Designing a minibinder against a Dasania acyl-CoA thioesterase

The chemical problem at this site was how to cover a mixed surface. Strands and helices presented leucine, isoleucine, valine and methionine, interspersed with glutamines and exposed backbone, while loops added charges of both signs. A partner had to bury the greasy parts without stranding the polar ones.

Our target was an acyl-CoA thioesterase from Dasania, or possibly one domain of it: MNANSDLDDQAPTPNGDLMLQTVAMPADTNPAGDIFAGWLVSQMDIAGAIKAVNVTHTRVVTVAIDSMHFLTSVRIGSVVSCYAEVVEVGRTSVRVKMEVWIDYHNSPEPIKVTECEIVYVSVNPQGQTVPIEQ

We started from this helical minibinder of 72 residues: DAEFEGFLRFAGNIKQSFEVLKELGIPITDERYEINADAIRDYAKMALPEDQEKFEKAAEEFIEELEEIKNQ

Backbone model:
């Protein structure tokens, strides 16, 4: 456990693995041109599910989305990057930390716009919960 | 049915993203291509066993289209 002297070397960067990188489209906006939060949630859920399947090797079902925070709005034309990190693996569940970052054309650096944790449960083809095998 | 339509919407959104990047003159790097191609493959693997061939065929078609856009 170290002192605070090394904080200058910590540029703000995304946590987790890049799972998905798309562009926010006009079809994904409200009439005022702001991206629907539901669209962002769908991107995070898909990216998180892919990450969870890499652990479970089964179908997964989303059972909870915790601690969702929207830090800034997303506009049409933003490049939207979803990062995922597994933070807990239970007997039948995987908890994934999600971060969403954006770039605008001509922006000097990417900005984090949201984060959450999503819990996925491993299921068989019949939808019944199954243990995660190691 | 509904799951396959969800897949098509997901992969189609990625394809549209590549088309927009191309229109804006922003390079589609190998990394951007690979991340999104893997996402399409991984989404397709979540299909029920009896639907796997259908999803995999569609995934391959989208991935070929992404590569064509990247190389144009």
């Amino acid at each position: 456990m170290n002192a605070n002297s090394d904080l200058d070397d910590q540029a703000p960067t995304p946590n987790g693995d890049l799972m998905l990188q798309t562009v926010a489209m006009p079809a994904d906006t409200n009439p005022a041109g702001d991206i629907f939060a539901g669209w962002l949630v769908s991107q995070m859920d898909i990216a998180g599910a892919i990450k969870a399947v890499n652990v479970t090797h089964t179908r997964v079902v989303t059972v909870a989305i915790d601690s969702m925070h929207f830090l800034t709005s997303v506009r049409i034309g933003s490049v939207v990057s979803c990062y995922a990190e597994v933070v807990e693996v239970g007997r039948t569940s995987v908890r994934v930390k999600m971060e969403v970052w954006i770039d605008y054309h001509n922006s000097p650096e990417p900005i984090k716009v949201t984060e959450c944790e999503i819990v996925y449960v491993s299921v068989n083809p019949q939808g019944q919960t199954v243990p995660i095998e190691q | 049915d509904a799951e396959f339509e969800g897949f098509l919407r997901f992969a189609g959104n990625i394809k549209q993203s590549f088309e927009v990047l191309k229109e804006l003159g922003i390079p589609i790097t190998d990394e951007r291509y690979e991340i999104n191609a893997d996402a399409i493959r991984d989404y397709a693997k979540m299909a029920l066993p009896e639907d796997q061939e259908k999803f995999e065929k569609a995934a391959e078609e989208f991935i070929e289209e992404l590569e064509e856009i990247k190389n144009q």

Every structure and binding outcome here was predicted from a model of the interface, and none was measured. A script chose the edits, and each variant was built on and compared with the best design so far, which I'll call the reference. Edits always refer to binder residues.

1. The first variant combined S17I and I26K, and in a word, its predicted binding was worse. Binder S17, in the first helix, had rested against target T22 and V23, while I26, in a loop, only grazed target H105. The variant could not be placed reliably on the target, so I had no new contacts to inspect and no way to divide the blame. The starting design remained the reference.

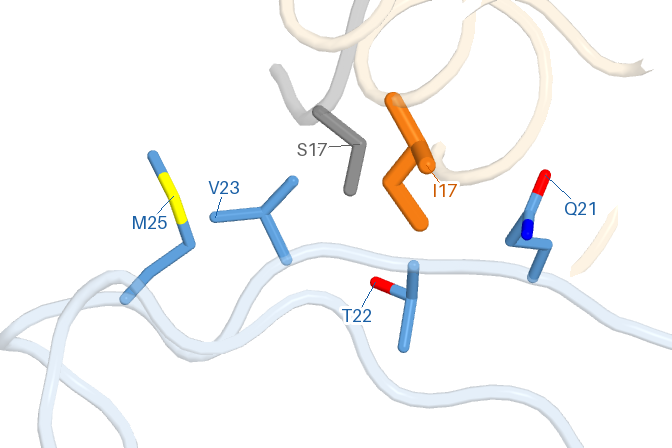
S17I is shown with target Q21, T22, V23 and M25, with the old side chain in gray, the new one in orange and target residues in blue. Throughout, dashed lines are the polar contacts of just the one model drawn; only those that persist from model to model count as bonds in the text.

2. D42P and L48F, when placed in the reference, shifted predicted binding unfavorably. Binder D42, in the second helix, had leaned on target I50, and the loop residue L48 on target R59 and P125. No dependable complex emerged. Proline lacks the backbone NH that a helix uses, and phenylalanine is bulkier than leucine, so either edit could have been responsible.

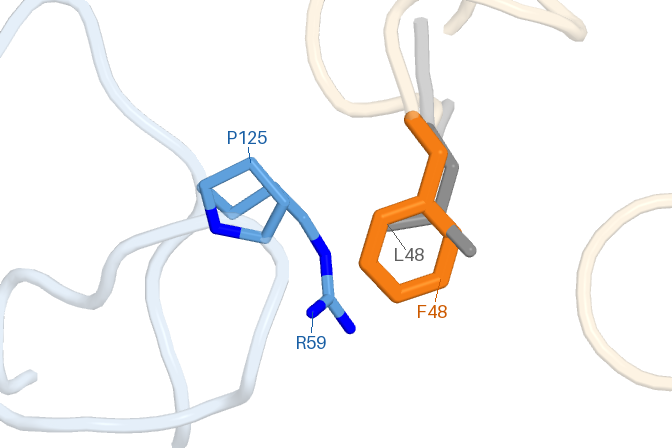
L48F is shown beside target R59 and P125.

3. I'd call S17V, on its own, a heavy loser for predicted binding. The serine had sat against target T22 and V23, and with valine the binder's position became uncertain. Valine might seem a natural partner for V23, but it removes a hydroxyl and adds a branch next to the backbone. I inferred that the spot suited a small polar side chain.

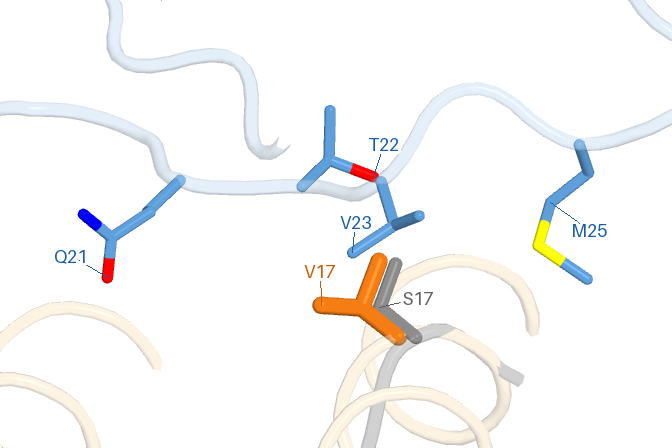
S17V is shown among target Q21, T22, V23 and M25.

4. Introducing S17I alone lowered predicted binding sharply. Like valine, isoleucine put a branched hydrocarbon where serine had met target T22 and V23, and it too gave no trustworthy arrangement. This edit was thus enough to do damage without I26K. The earlier pair had fared less badly, but with both complexes uncertain, I would not read that as a rescue by lysine.

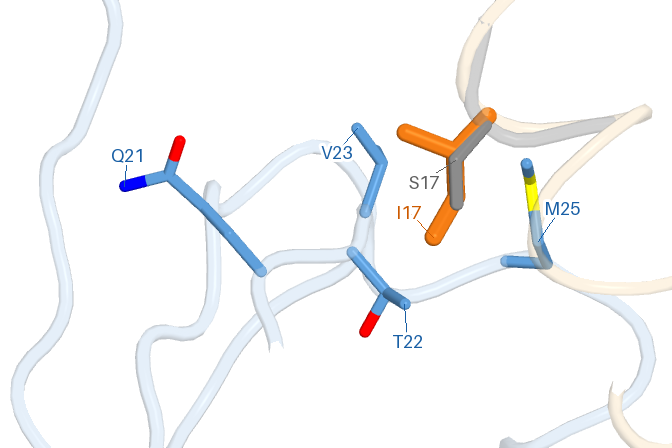
S17I, laid onto the earlier design's pose, is shown with target Q21, T22, V23 and M25.

5. In the I14K variant, the binder's predicted hold on the target was weaker. Binder I14, in the first helix, had made a hydrocarbon contact with target L20. The lysine version found no convincing placement, plausibly because a leucine surface offers nothing to compensate a charge for the water it loses.

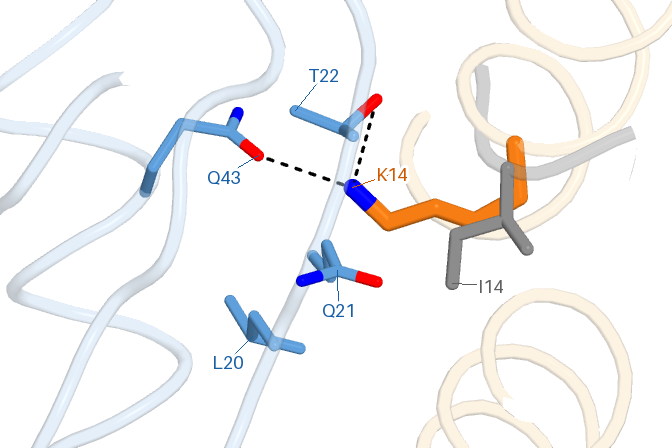
I14K is shown near target L20, Q21, T22 and Q43.

6. N36S together with Y43P was a loss for predicted binding. In the binder's second helix, N36 had touched target Q21 and hydrogen-bonded to its backbone, while Y43 brushed target I46 and I50. The new complex was too uncertain to read. Serine may have been too short to reach that backbone, and proline may have distorted the helix, but this pair could not separate the two.

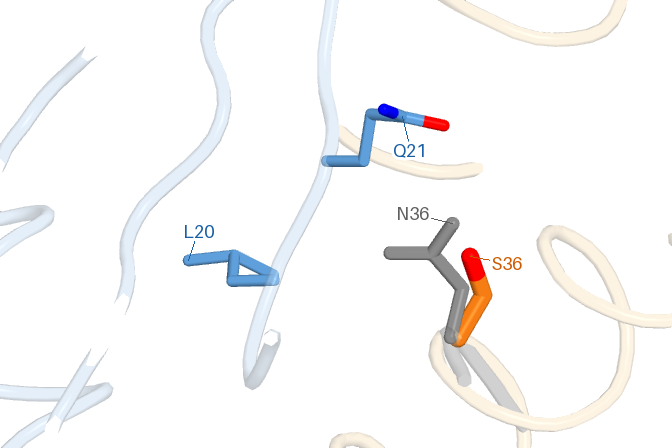
N36S, laid onto the earlier design's pose, is shown with target L20 and Q21.

7. Next came S17E with D42S, and my one-word summary of the prediction would be worse. Binder S17 had contacted target T22 and V23, and D42 target I50, but the variant had no well-defined position. Glutamate is polar, yet also longer than serine and charged, so the result fitted a need for smallness at 17. D42S may have contributed as well.

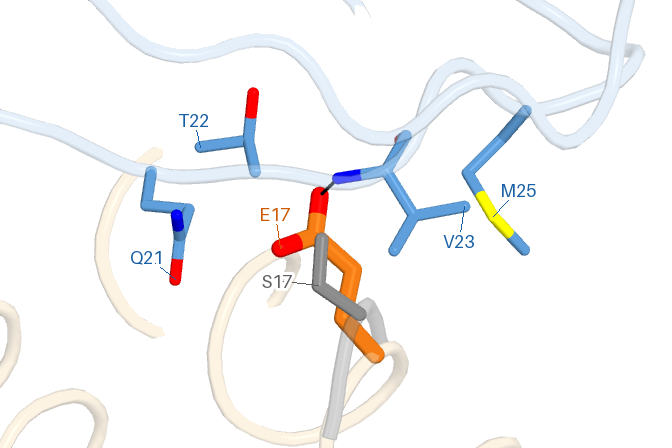
S17E is shown among target Q21, T22, V23 and M25.

8. Placing I14S and L21R in the reference shifted predicted binding very unfavorably. Binder I14 had covered target L20, and L21, two helical turns along, had covered target V23. The model could no longer dock the binder with confidence. One edit shrank a greasy side chain and the other swapped one for a charge, so together they probably stripped away much of the first helix's hydrophobic grip.

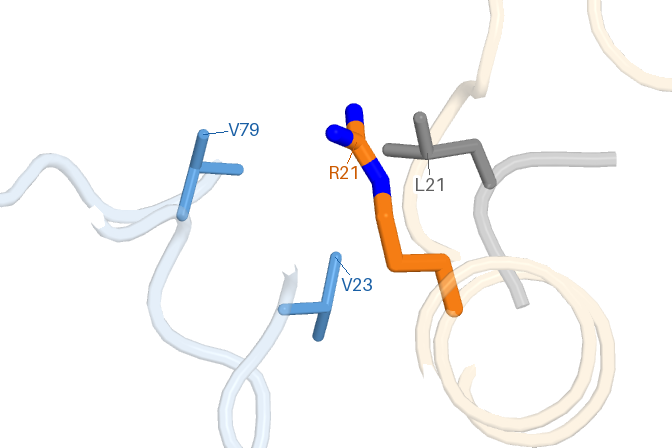
L21R is shown beside target V23 and V79.

9. I'd count E3R with I35E as a big loser for modelled binding. Binder E3 had formed a salt bridge with target R59, and I35, in the second helix, had lain against target L18 and M19. No reliable complex came back. On the old geometry, one edit would put two positive charges together and the other would press a carboxylate onto nonpolar side chains. Either could have mattered.

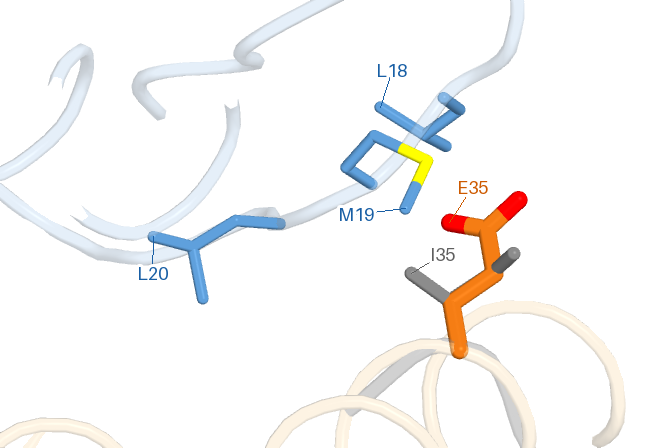
I35E, laid onto the earlier design's pose, is shown with target L18, M19 and L20.

10. Introducing Q16I reduced predicted binding. Binder Q16, in the first helix, had rested on target M25, and the variant's placement was left in doubt. Isoleucine would ordinarily suit a methionine, so the contacts did not explain this result. Perhaps glutamine's flexible, unbranched chain fitted the spot better.

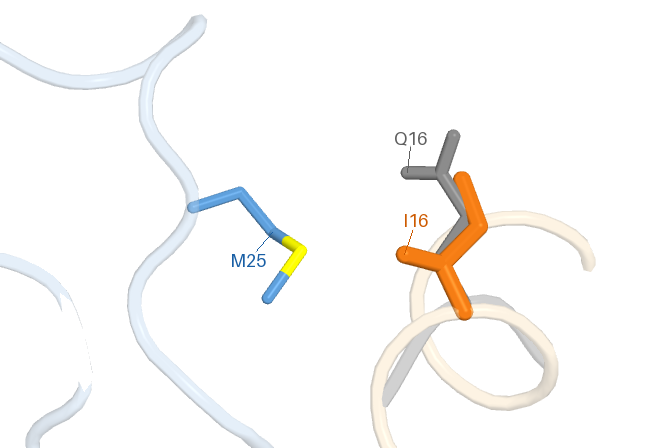
Q16I is shown beside target M25.

11. With S17Y and Y43M, the binder's predicted hold was much weaker. Binder Y43 had only skimmed target I46 and I50, whereas S17 had sat against target T22 and V23. This variant also lacked a credible bound position. Tyrosine kept a hydroxyl but carried it on a large ring, and I suspected crowding at 17, although Y43M was never tested alone.

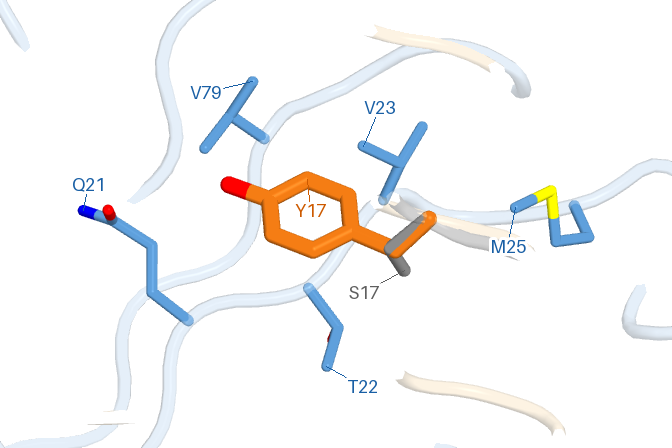
S17Y, laid onto the earlier design's pose, is shown with target Q21, T22, V23, M25 and V79.

12. R32Q was a gain for predicted binding. Binder R32, in the second helix, had both lain against target Q21 and hydrogen-bonded to it, and glutamine did the same. The contacts alone therefore did not account for the improvement. My inference was that a neutral, flexible side chain could serve Q21 without the cost of partly burying a charge. This variant became the reference.

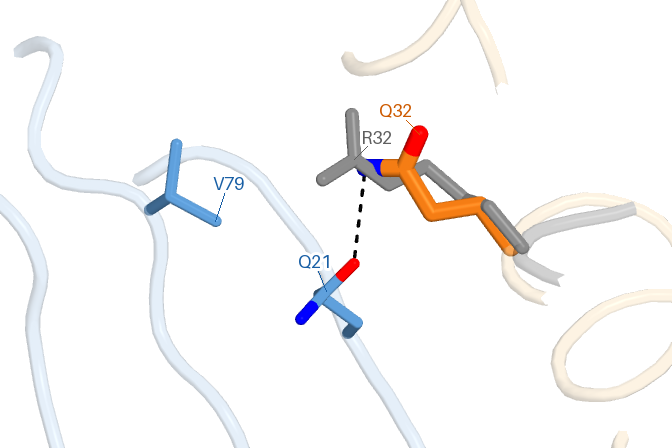
R32Q is shown with target Q21 and V79.

13. If I had to sum up the prediction for Y43R in a word, it would be worse. In the new reference, binder Y43 rested on target I46, and with arginine the complex could not be modelled confidently. An aromatic ring probably made a better cover for isoleucine than a charged, strongly hydrated group did.

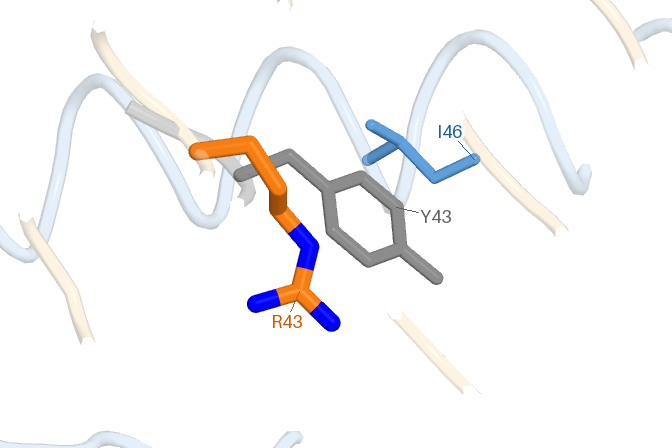
Y43R is shown beside target I46.

14. Q32H and A47L, put into the reference together, moved predicted binding in the unfavorable direction. Binder H32 still touched target Q21, but its hydrogen bond now went to that residue's backbone. In the loop, A47 had grazed target R59, whereas leucine made no lasting contact. Elsewhere, binder S17 and M46 lost their hydrogen bonds to the target's V23 backbone and R59, respectively, and L48 came off target P125. That suggested a wider shift in the fit, which I could not assign to either edit.

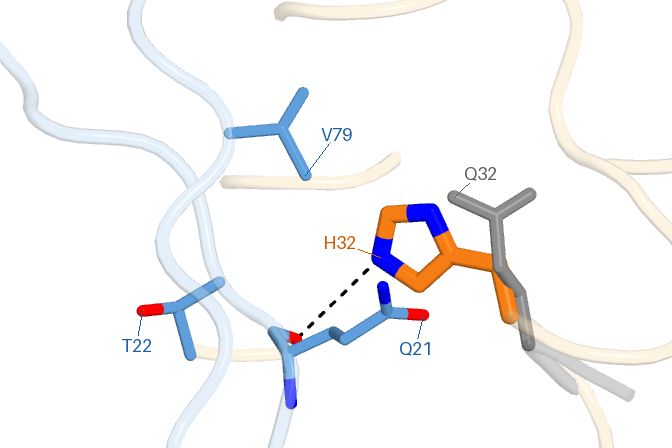
Q32H is shown with target Q21, T22 and V79.

15. I'd call M46F a loser for predicted binding. Binder M46, in the second helix, had nestled against target A49 and V53 while its backbone hydrogen-bonded to target R59. The phenylalanine variant had no secure placement. Both side chains are hydrophobic, so shape was the likelier problem, since a rigid ring cannot bend along a surface as methionine can.

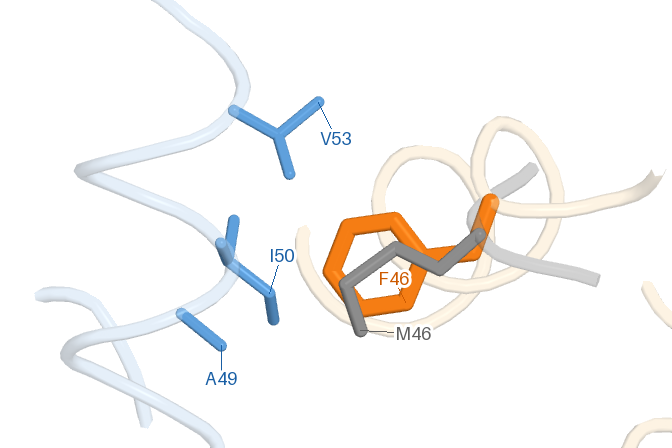
M46F is shown near target A49, I50 and V53.

16. Introducing G6A and I35V raised predicted binding. Binder position 6 made no persistent target contact before or after. V35 kept the contacts that I35 made in the reference, with target L18, M19 and L20, and binder I26 now settled against target H105. Alanine may have steadied the first helix, or the smaller valine may have eased the fit, but neither was tested separately. Both edits were carried forward in the new reference.

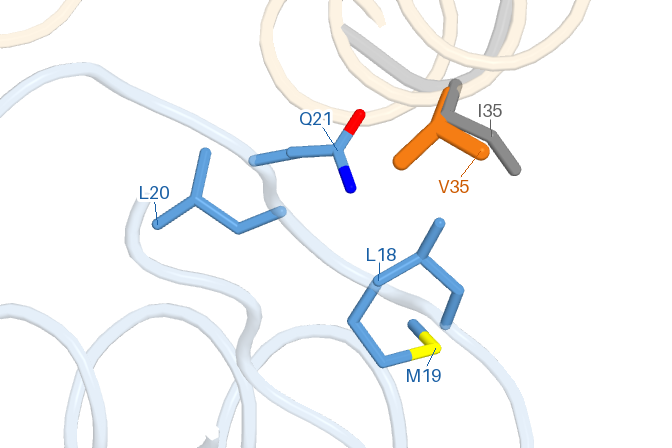
I35V is shown with target L18, M19, L20 and Q21.

17. In the M46L variant, the predicted hold on the target was far weaker. Binder L46 still reached target V53, but the contact with target A49 and the backbone hydrogen bond to R59 were gone. So was the salt bridge from binder E3 to R59. Taken with the phenylalanine result, this suggested that methionine's slender, unbranched chain seated this part of the binder in a way that helped preserve the polar contacts too.

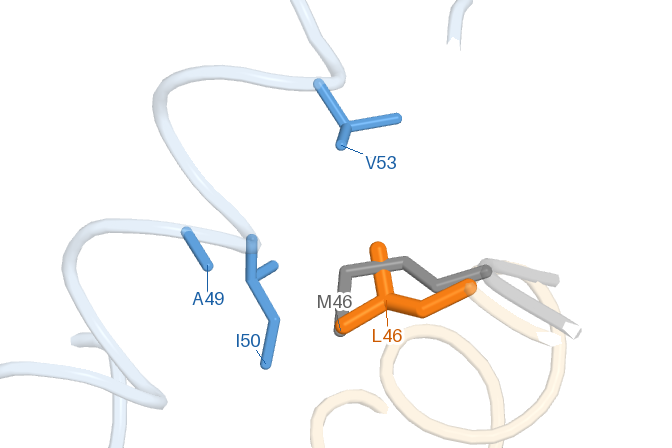
M46L is shown near target A49, I50 and V53.

18. N13E with Q32M was a large gain for predicted binding. Binder N13, in the first helix, had lightly touched target T22, M25, D28 and W39, and glutamate brought a negative charge close to D28, which would normally be a liability. At 32, glutamine had by now only a packing contact with target Q21, and methionine kept it. Methionine may have offered a better nonpolar surface, or glutamate may have favored the helix, but the contacts did not settle the cause. Both edits were kept.

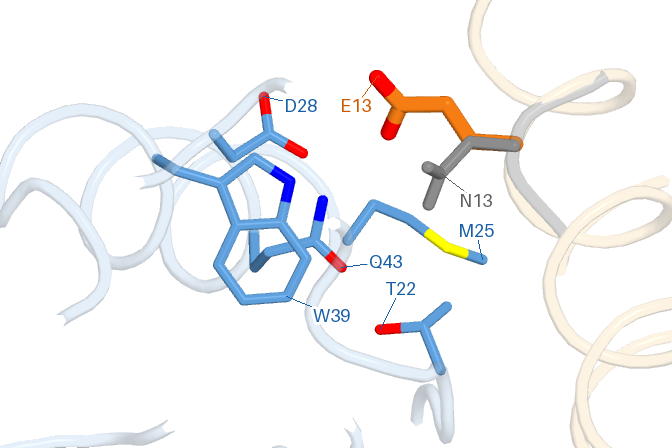
N13E is shown with target T22, M25, D28, W39 and Q43.

That variant was the best overall, with a confidently modelled interface and much better predicted binding than the start. It carried G6A, N13E, I35V and, by way of glutamine, R32M: DAEFEAFLRFAGEIKQSFEVLKELGIPITDEMYEVNADAIRDYAKMALPEDQEKFEKAAEEFIEELEEIKNQ

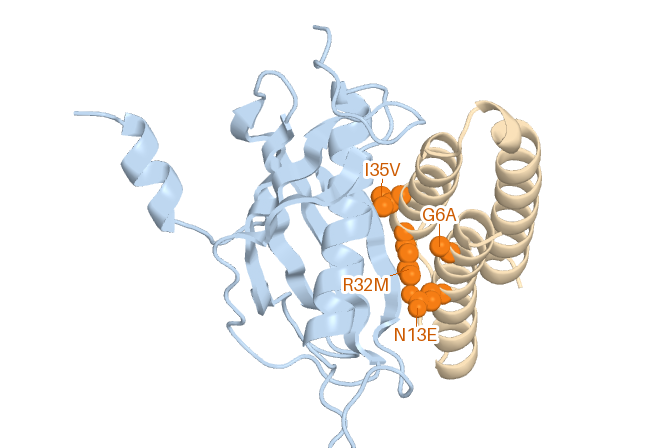
The final complex is shown with the target in pale blue, the binder in pale orange and the side chains that differ from the start as orange spheres.

So what did this target want? Along its strand from L18 to V23, the predictions favored hydrophobic cover: binder F10 and I14 on target L20, binder L21 on V23, and binder V35 across L18, M19 and L20. Within that cover, they favored a small serine at binder position 17, hydrogen-bonded to the target's V23 backbone. Beside target Q21 they favored a neutral, flexible side chain at 32, and retained N36 to bond with the backbone.

Elsewhere, the predictions favored binder Q16 against target M25, an aromatic Y43 over target I46, and specifically methionine at 46 against target A49 and V53. Target R59 was held by the salt bridge from binder E3, the backbone of M46 and the side chain of L48.

The predictions argued against enlarging binder position 17, putting a ring or branch at 46, and bringing charges onto the hydrophobic contacts. Prolines in the second helix and charge reversal at 3 also looked best avoided, although these, like the retained E13, were only ever judged alongside another edit.